# A minibinder's edge strand and the surface it meets

The starting design was a 63-residue minibinder with three strands and two helices, set against a hemerythrin domain-containing protein from Sphingomonas.

Target sequence: MLGWGIVLIGRAVLSEEHRELDALAKRILVEIAGDGPSVELSSLRWRLNRVLTKHLALEDQLLYPILRANPVTASLAEQVLKEVGGTAATYTAYHAAWPIERIQEDWEAFRAATRDVMTLLRRRILREERDLFPRASWPGADGR

Starting design: SKRVNIPILANPEEPKTKRLLRDLRREFPDVSIMILKGGYINITVDERDSDRAVEMVKEAARQ

In silico complex, binder last:
């Protein structure tokens, strides 16, 4: 019997997901520097979509509501959300706008849209790592 | 009394996850457990129960 592990979600788990997302973003930016879609781009986009949508759902549906409900962290969480709270909606619209057929037909517009959304993602990661995570109250230990 | 959230990532259909959640409900009458999509589960307990609940999660994770 092989089961899924149980993981206490804390700063270390979220920061590891941030490192994976940042690496995927960097790889995608390399691939769009070329003259057209690469085979690498397709797999990178698929993995980014899986990792990012789960990560943003965790943060938007669980982490931020918890921090906003705690008087100690509520002001900090509100300040960060003011800058980064639209990431999931923007990414969802971007992903829906760019099926493979349109990417192939309009490579330059895809490149521009991708740079914009990767910049947005990387700014959210930086803001959270620099400002939110060091000041958030984490239940117990990070668990490892 | 203050409530504390303990978010975990776990498969809610796995026997060891079900056992953990059952044990938490049994030990902490006021526990709230919310199962979300993607394997995210939020466990909410009274502040005075937080350390024990975290230890139960860690023990289950080691199994």
């Amino acid at each position: 019997m092989l089961g899924w592990g149980i993981v206490l979600i804390g700063r270390a788990v979220l920061s590891e997901e941030h490192r994976e997302l940042d690496a995927l973003a960097k790889r995608i930016l390399v691939e769009i520097a070329g003259d057209g879609p690469s085979v690498e781009l397709s797999s990178l986009r698929w993995r980014l979509n899986r990792v990012l949508t789960k990560h943003l759902a965790l943060e938007d549906q669980l982490l931020y509501p918890i921090l906003r409900a705690n008087p100690v962290t509520a002001s900090l969480a509100e300040q960060v959300l003011k800058e980064v709270g639209g990431t999931a909606a923007t990414y969802t619209a971007y992903h829906a706008a760019w099926p493979i057929e349109r990417i192939q037909e309009d490579w330059e517009a895809f490149r521009a849209a991708t740079r914009d959304v990767m910049t947005l993602l990387r700014r959210r990661i930086l803001r959270e790592e620099r400002d939110l995570f060091p000041r958030a109250s984490w239940p117990g230990a990070d668990g490892r | 009394s203050k409530r504390v959230n303990i978010p975990i990532l776990a498969n809610p259909e796995e026997p060891k996850t079900k056992r953990l959640l059952r044990d938490l409900r049994r030990e902490f009458p006021d526990v709230s457990i919310m199962i979300l999509k993607g394997g995210y589960i939020n466990i909410t307990v009274d502040e005075r129960d937080s350390d024990r609940a975290v230890e139960m999660v860690k023990e289950a994770a080691r199994q």

The binder's first strand lay along a loop near the target's N-terminus, with P7 and L9 forming backbone hydrogen bonds to target I9 and V7. Both binder helices leaned on target I6, while the other strands faced a helical patch around target L58 and L62.

All structures and binding changes here were computed, not measured in the lab. Each design was made from the best one so far, called the parent.

## The first strand and its neighbors

The first design combined N5I and T17Q. Binder N5 had rested against target I66, and T17, in the first helix, had grazed target I6. The pair was predicted to be affinity-reducing. No reliable pose emerged, so the cause remained unclear.

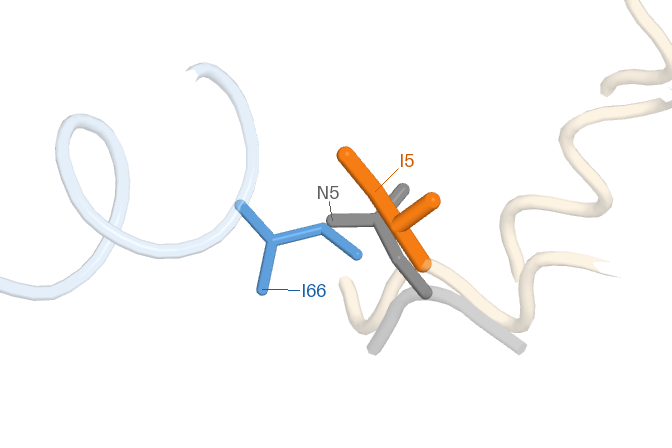
N5I beside target I66, with the old side chain in gray, the new one in orange and target residues in blue. These views use one predicted model apiece and draw its polar contacts as dashes; the text counts only contacts that most of the models share.

Next came I8P and A60M. Binder I8 had sat against target L8, while A60, in the second helix, had brushed target I6. The prediction was a far worse binder, with no dependable pose. Proline lacks a backbone NH and may have distorted the pairing strand, though A60M could have contributed.

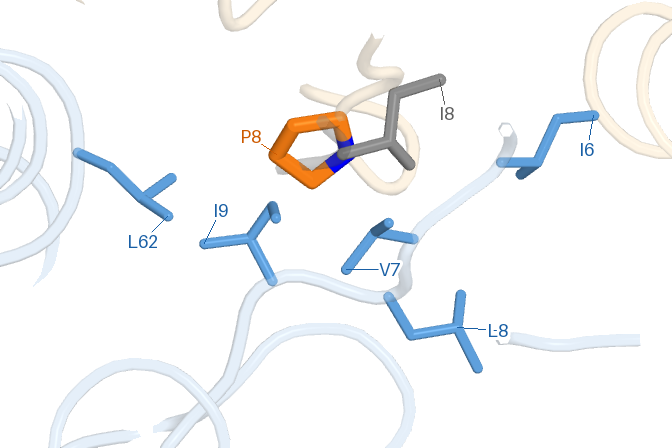
I8P with target I6, V7, L8, I9 and L62.

V4I and I6L altered the first strand, where V4 had no consistent partner and I6 only skimmed target L8 and P139. Predicted affinity stayed about level with the parent, which was kept. The new residues behaved like the old ones, as might be expected of conservative swaps at the margin of an interface.

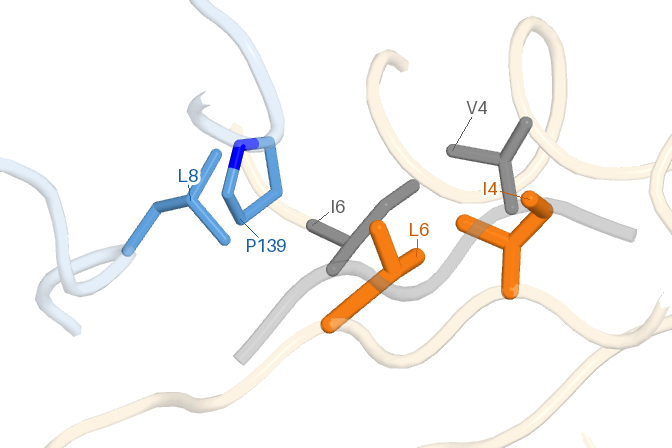
I6L and V4I with target L8 and P139.

A10L and E14Y replaced a strand alanine lying against target I6 and a loop glutamate just within reach of target M1 and W4. With both made, the binder was expected to bind far worse. It could not be placed confidently. Leucine may have been too large for the alanine's space, but the tyrosine's effect could not be separated.

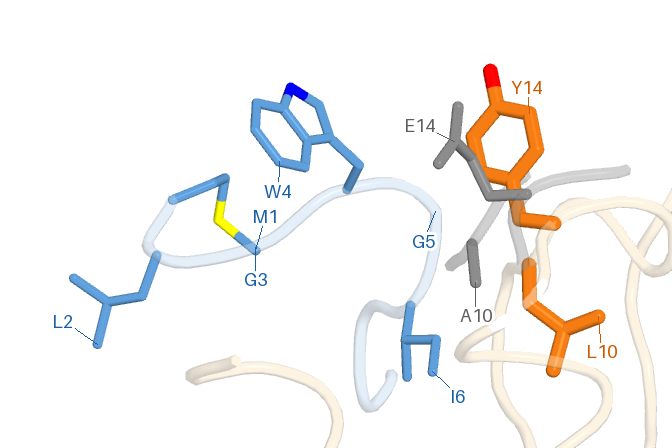
A10L and E14Y beside the target segment from M1 to I6.

I8W and V54H put aromatic rings where binder I8 had met target L8 and V54, in the second helix, had met target G140. The computed effect was affinity-reducing. There was no trustworthy pose to inspect, so crowding at either site was only a guess.

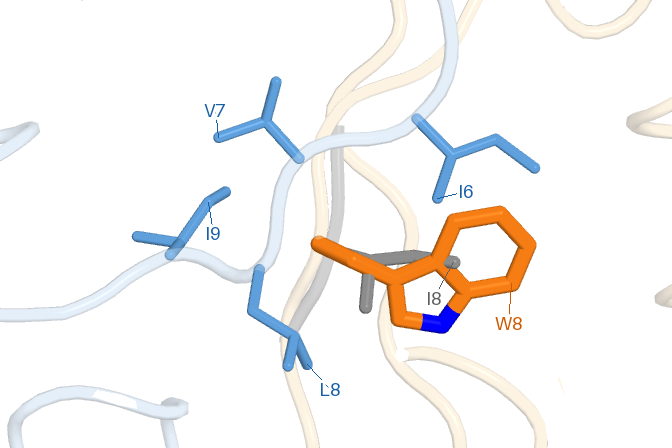
I8W alongside target I6, V7, L8 and I9.

## The backbone pairing with target V7 and I9

P7L and L9P changed the binder residues that hydrogen-bonded to the target loop. Both had also pressed on target I9, and P7 had reached target L62 and P139. This was probably a far worse binder, according to the prediction, and no clear pose was found. Proline at position 9 cannot donate a backbone hydrogen bond, which plausibly undermined the pairing with target V7.

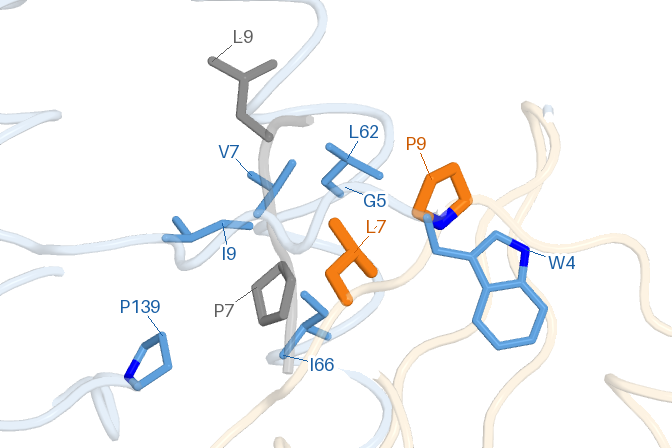
P7L and L9P among target residues including V7, I9, L62 and P139.

P7M and L9R replaced the same pair, again starting from their contacts around target V7 and I9. Predicted affinity improved, and this design became the parent. The backbone bonds survived, and M7 lay against target I9, L58, Q61 and L62. R9 gave up leucine's contact with target I9, while binder N5, L36 and N42 eased away from the target helix. Flexible methionine may have reached the helical patch better than proline, although the gain belonged to the pair.

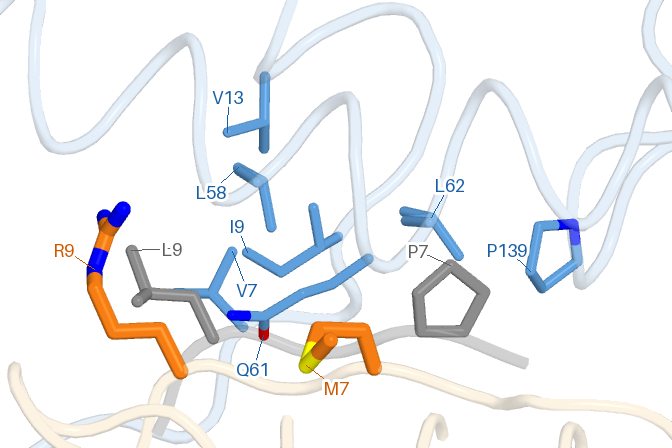
P7M and L9R with target residues including V7, I9, L58, Q61 and L62.

## Between the target loop and the helical patch

N11M changed a binder loop residue that had touched target W4, and A61L enlarged a helix residue resting on target I6. Together they were expected to make the binder bind worse. M11 found no lasting contact, while L61 stayed on target I6. Binder M7 slid toward target L63 and I66, and Y40 lost target I9. Letting go of target W4 may have been part of the cost.

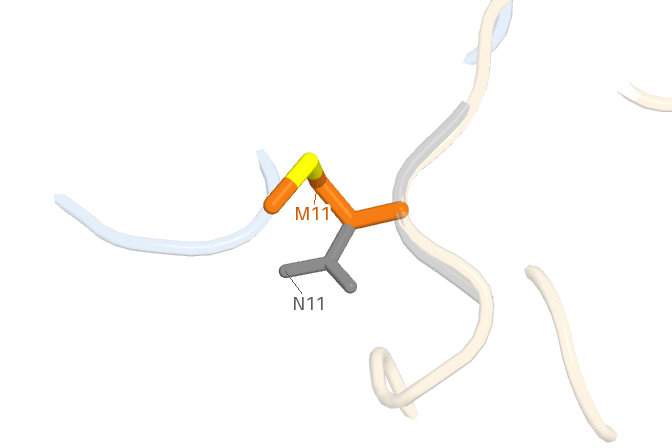
N11M, with the old binder overlaid on the new pose and no target residue near enough to draw.

L36I and Y40A lay on the second and third strands. Binder L36 had only grazed target Q61, whereas Y40 had covered target I9 and L58. The pair was classed as strongly affinity-enhancing in the prediction and became the parent, carrying M7 and R9 along.

The pose shifted. Binder I36 settled on target Q61 and L62, A40 kept target L58, and N5 regained target I66. M7 traded target L58 and Q61 for L63 and I66, while binder K58 lost a hydrogen bond to target G140. Removing the bulky tyrosine may have let the sheet seat better, with the strand-favoring isoleucine helping, but neither mutation was tried alone.

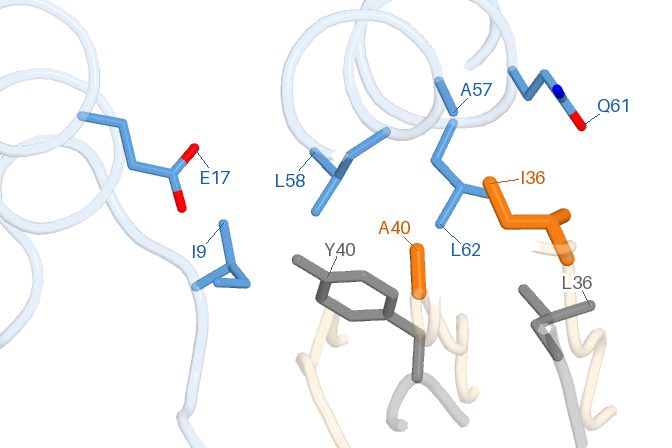
Y40A and L36I with target I9, E17, A57, L58, Q61 and L62.

R9I and K16W each removed a positive charge. In the new parent, R9 lay along target I9, K54 and L58, formed a salt bridge with target E17 and hydrogen-bonded to the backbone of target K54. Binder K16 touched target W4 and I6. The design was modelled as a far worse binder.

In a shifted pose, the isoleucine kept only target V7 and I9, W16 lost target W4, and M7 came off target I9 and L62. New contacts with target S137 to P139 apparently did not compensate. Losing arginine's polar links was a likely factor.

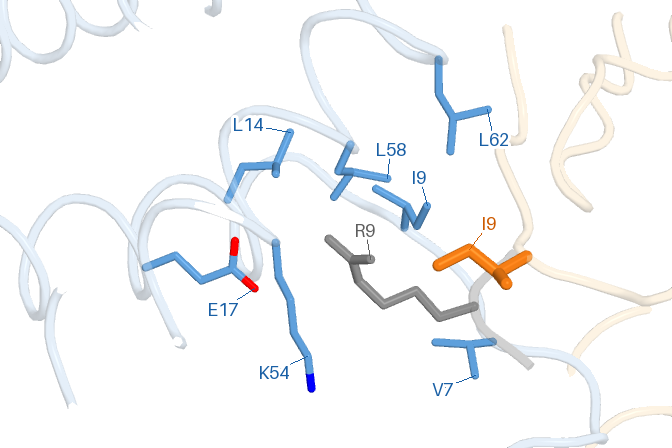
R9I with target residues including V7, I9, E17, K54 and L58.

## Around target I6 and L8

I6W and I41L changed peripheral strand residues: binder I6 had skimmed target L8 and P139, and I41 had skimmed target L62. Predicted affinity fell far below the parent's. W6 made fuller contact with the same partners and L41 stayed marginal, but binder I8 lost target L8. The tryptophan may have displaced a more useful contact than it supplied.

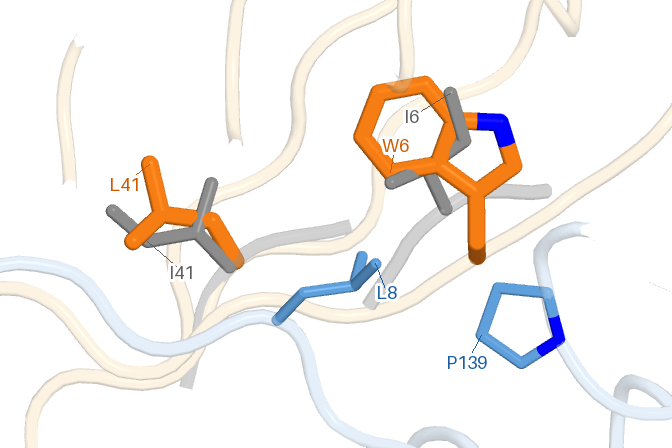
I6W and I41L with target L8 and P139.

L20W and A60V added bulk to the binder helices near target I6, which L20 had pressed against and A60 had scarcely reached. The design was expected to bind about equally well, so the parent stayed. Both new side chains met target I6, but binder A61 lost it, and R9 lost its hydrogen bond to target K54. Gains and losses may have cancelled.

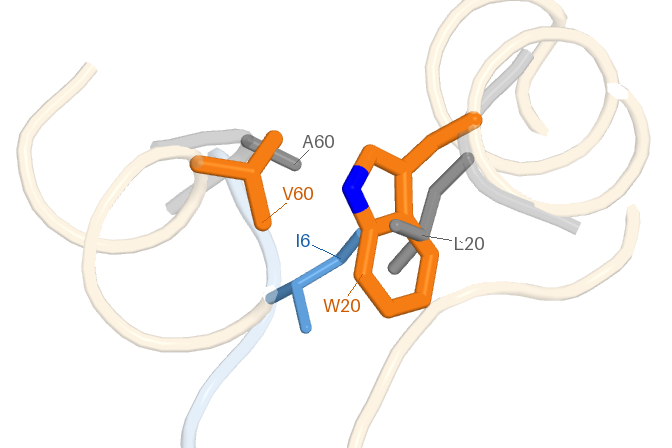
L20W and A60V around target I6.

A10T and L20F both replaced residues resting on target I6. They were predicted to be affinity-neutral and were not carried forward. Both kept that contact, and T10 added a hydrogen bond to the backbone of target G5. However, binder I8 moved from target L8 to I6, and R9 no longer lay against target K54 and L58, perhaps offsetting the gains.

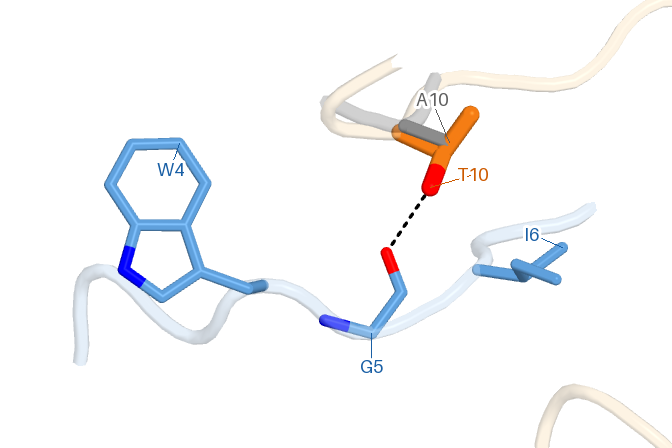
A10T beside target W4, G5 and I6.

## Side chains along the pairing strand

M7P and R9L restored the starting residues at these positions. M7 had spanned target I9, L62, L63 and I66, and R9 had held target E17 and K54. The prediction pointed to a far worse binder. Backbone pairing persisted, but P7 touched target P139 instead of L63 and I66. L9 met target W4, I9 and L58 without arginine's polar links. Pairing alone thus seemed insufficient without side chains that engaged the target helices more fully.

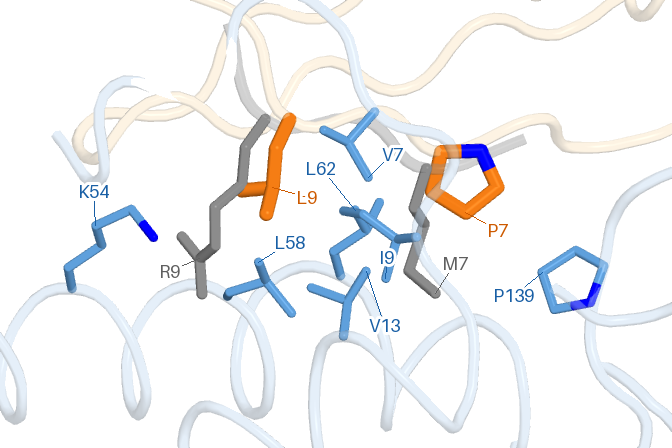
R9L and M7P with target residues including V7, I9, K54, L58, L62 and P139.

Another design paired M7P with T17V, leaving R9 in place. Methionine again started on target I9, L62, L63 and I66, while T17 lightly touched target I6. Computed affinity dropped sharply from the parent's. P7 again missed target L63 and I66, and V17 gained target I6 as binder L20 lost it. The repeated loss implicated methionine's reach, though M7P never appeared alone.

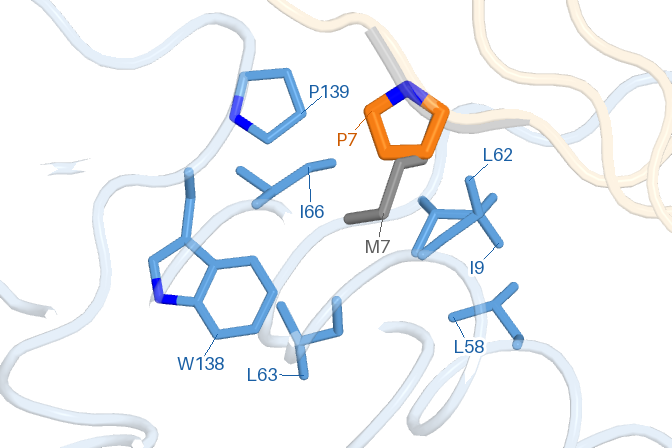
M7P with target residues including I9, L62, L63, I66 and P139.

A10L and M34R changed the alanine on target I6 and a second-strand methionine that had brushed target L62. With these mutations, the binder was predicted to bind worse. R34 lay on target L62 and hydrogen-bonded to the backbone of target Q61, and binder N11 gained target W4. Yet L10 only grazed target G5 and I6, and binder I8 lost target L8. Leucine may have pried the strand away where the smaller threonine had fitted.

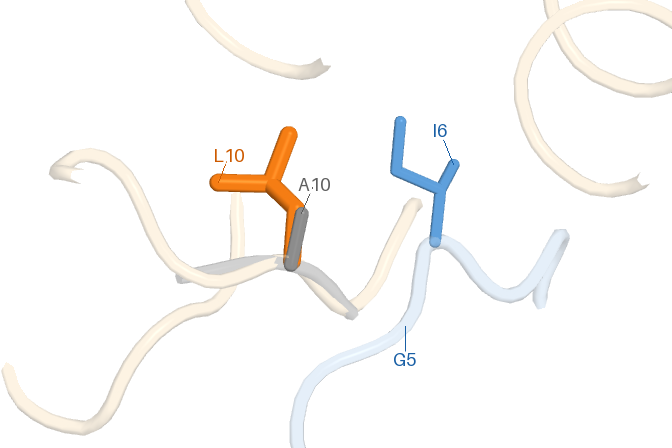
A10L next to target G5 and I6.

## What this target wants from a binder

The best design carried P7M, L9R, L36I and Y40A, and was predicted to bind far better than the start, with a confidently modelled interface.

Final design: SKRVNIMIRANPEEPKTKRLLRDLRREFPDVSIMIIKGGAINITVDERDSDRAVEMVKEAARQ

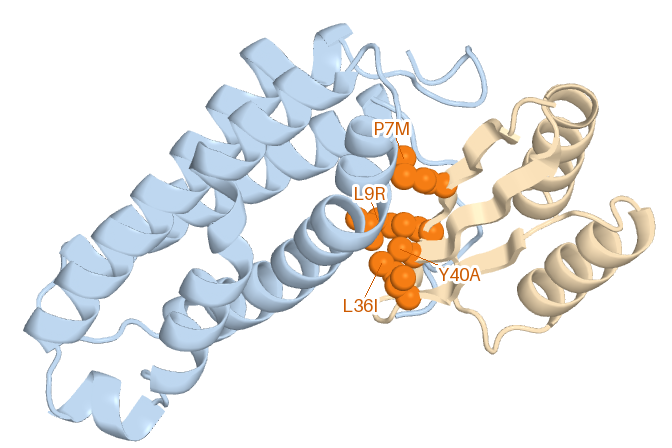
The whole final complex, with the target in pale blue, the binder in pale orange and side chains that differ from the start as orange spheres.

The predictions favored an edge strand that paired with target V7 and I9 while reaching across to the target helices. That meant a long, flexible hydrophobic residue, methionine, at binder position 7 for target L62, L63 and I66, and arginine at position 9 for target E17 and the backbone of K54. Isoleucine at 36 together with a small residue at 40 suited the patch formed by target L58, Q61 and L62. Along the target loop, the preference was for isoleucine at binder position 8 and a small side chain at 10, while position 20 accepted aromatics without a clear gain.

Because mutations came in pairs, these individual roles remained inferences. The predictions argued against proline at binder positions 7 to 9, a purely hydrophobic residue in place of R9, leucine at 10, and tryptophan at 6 or 8.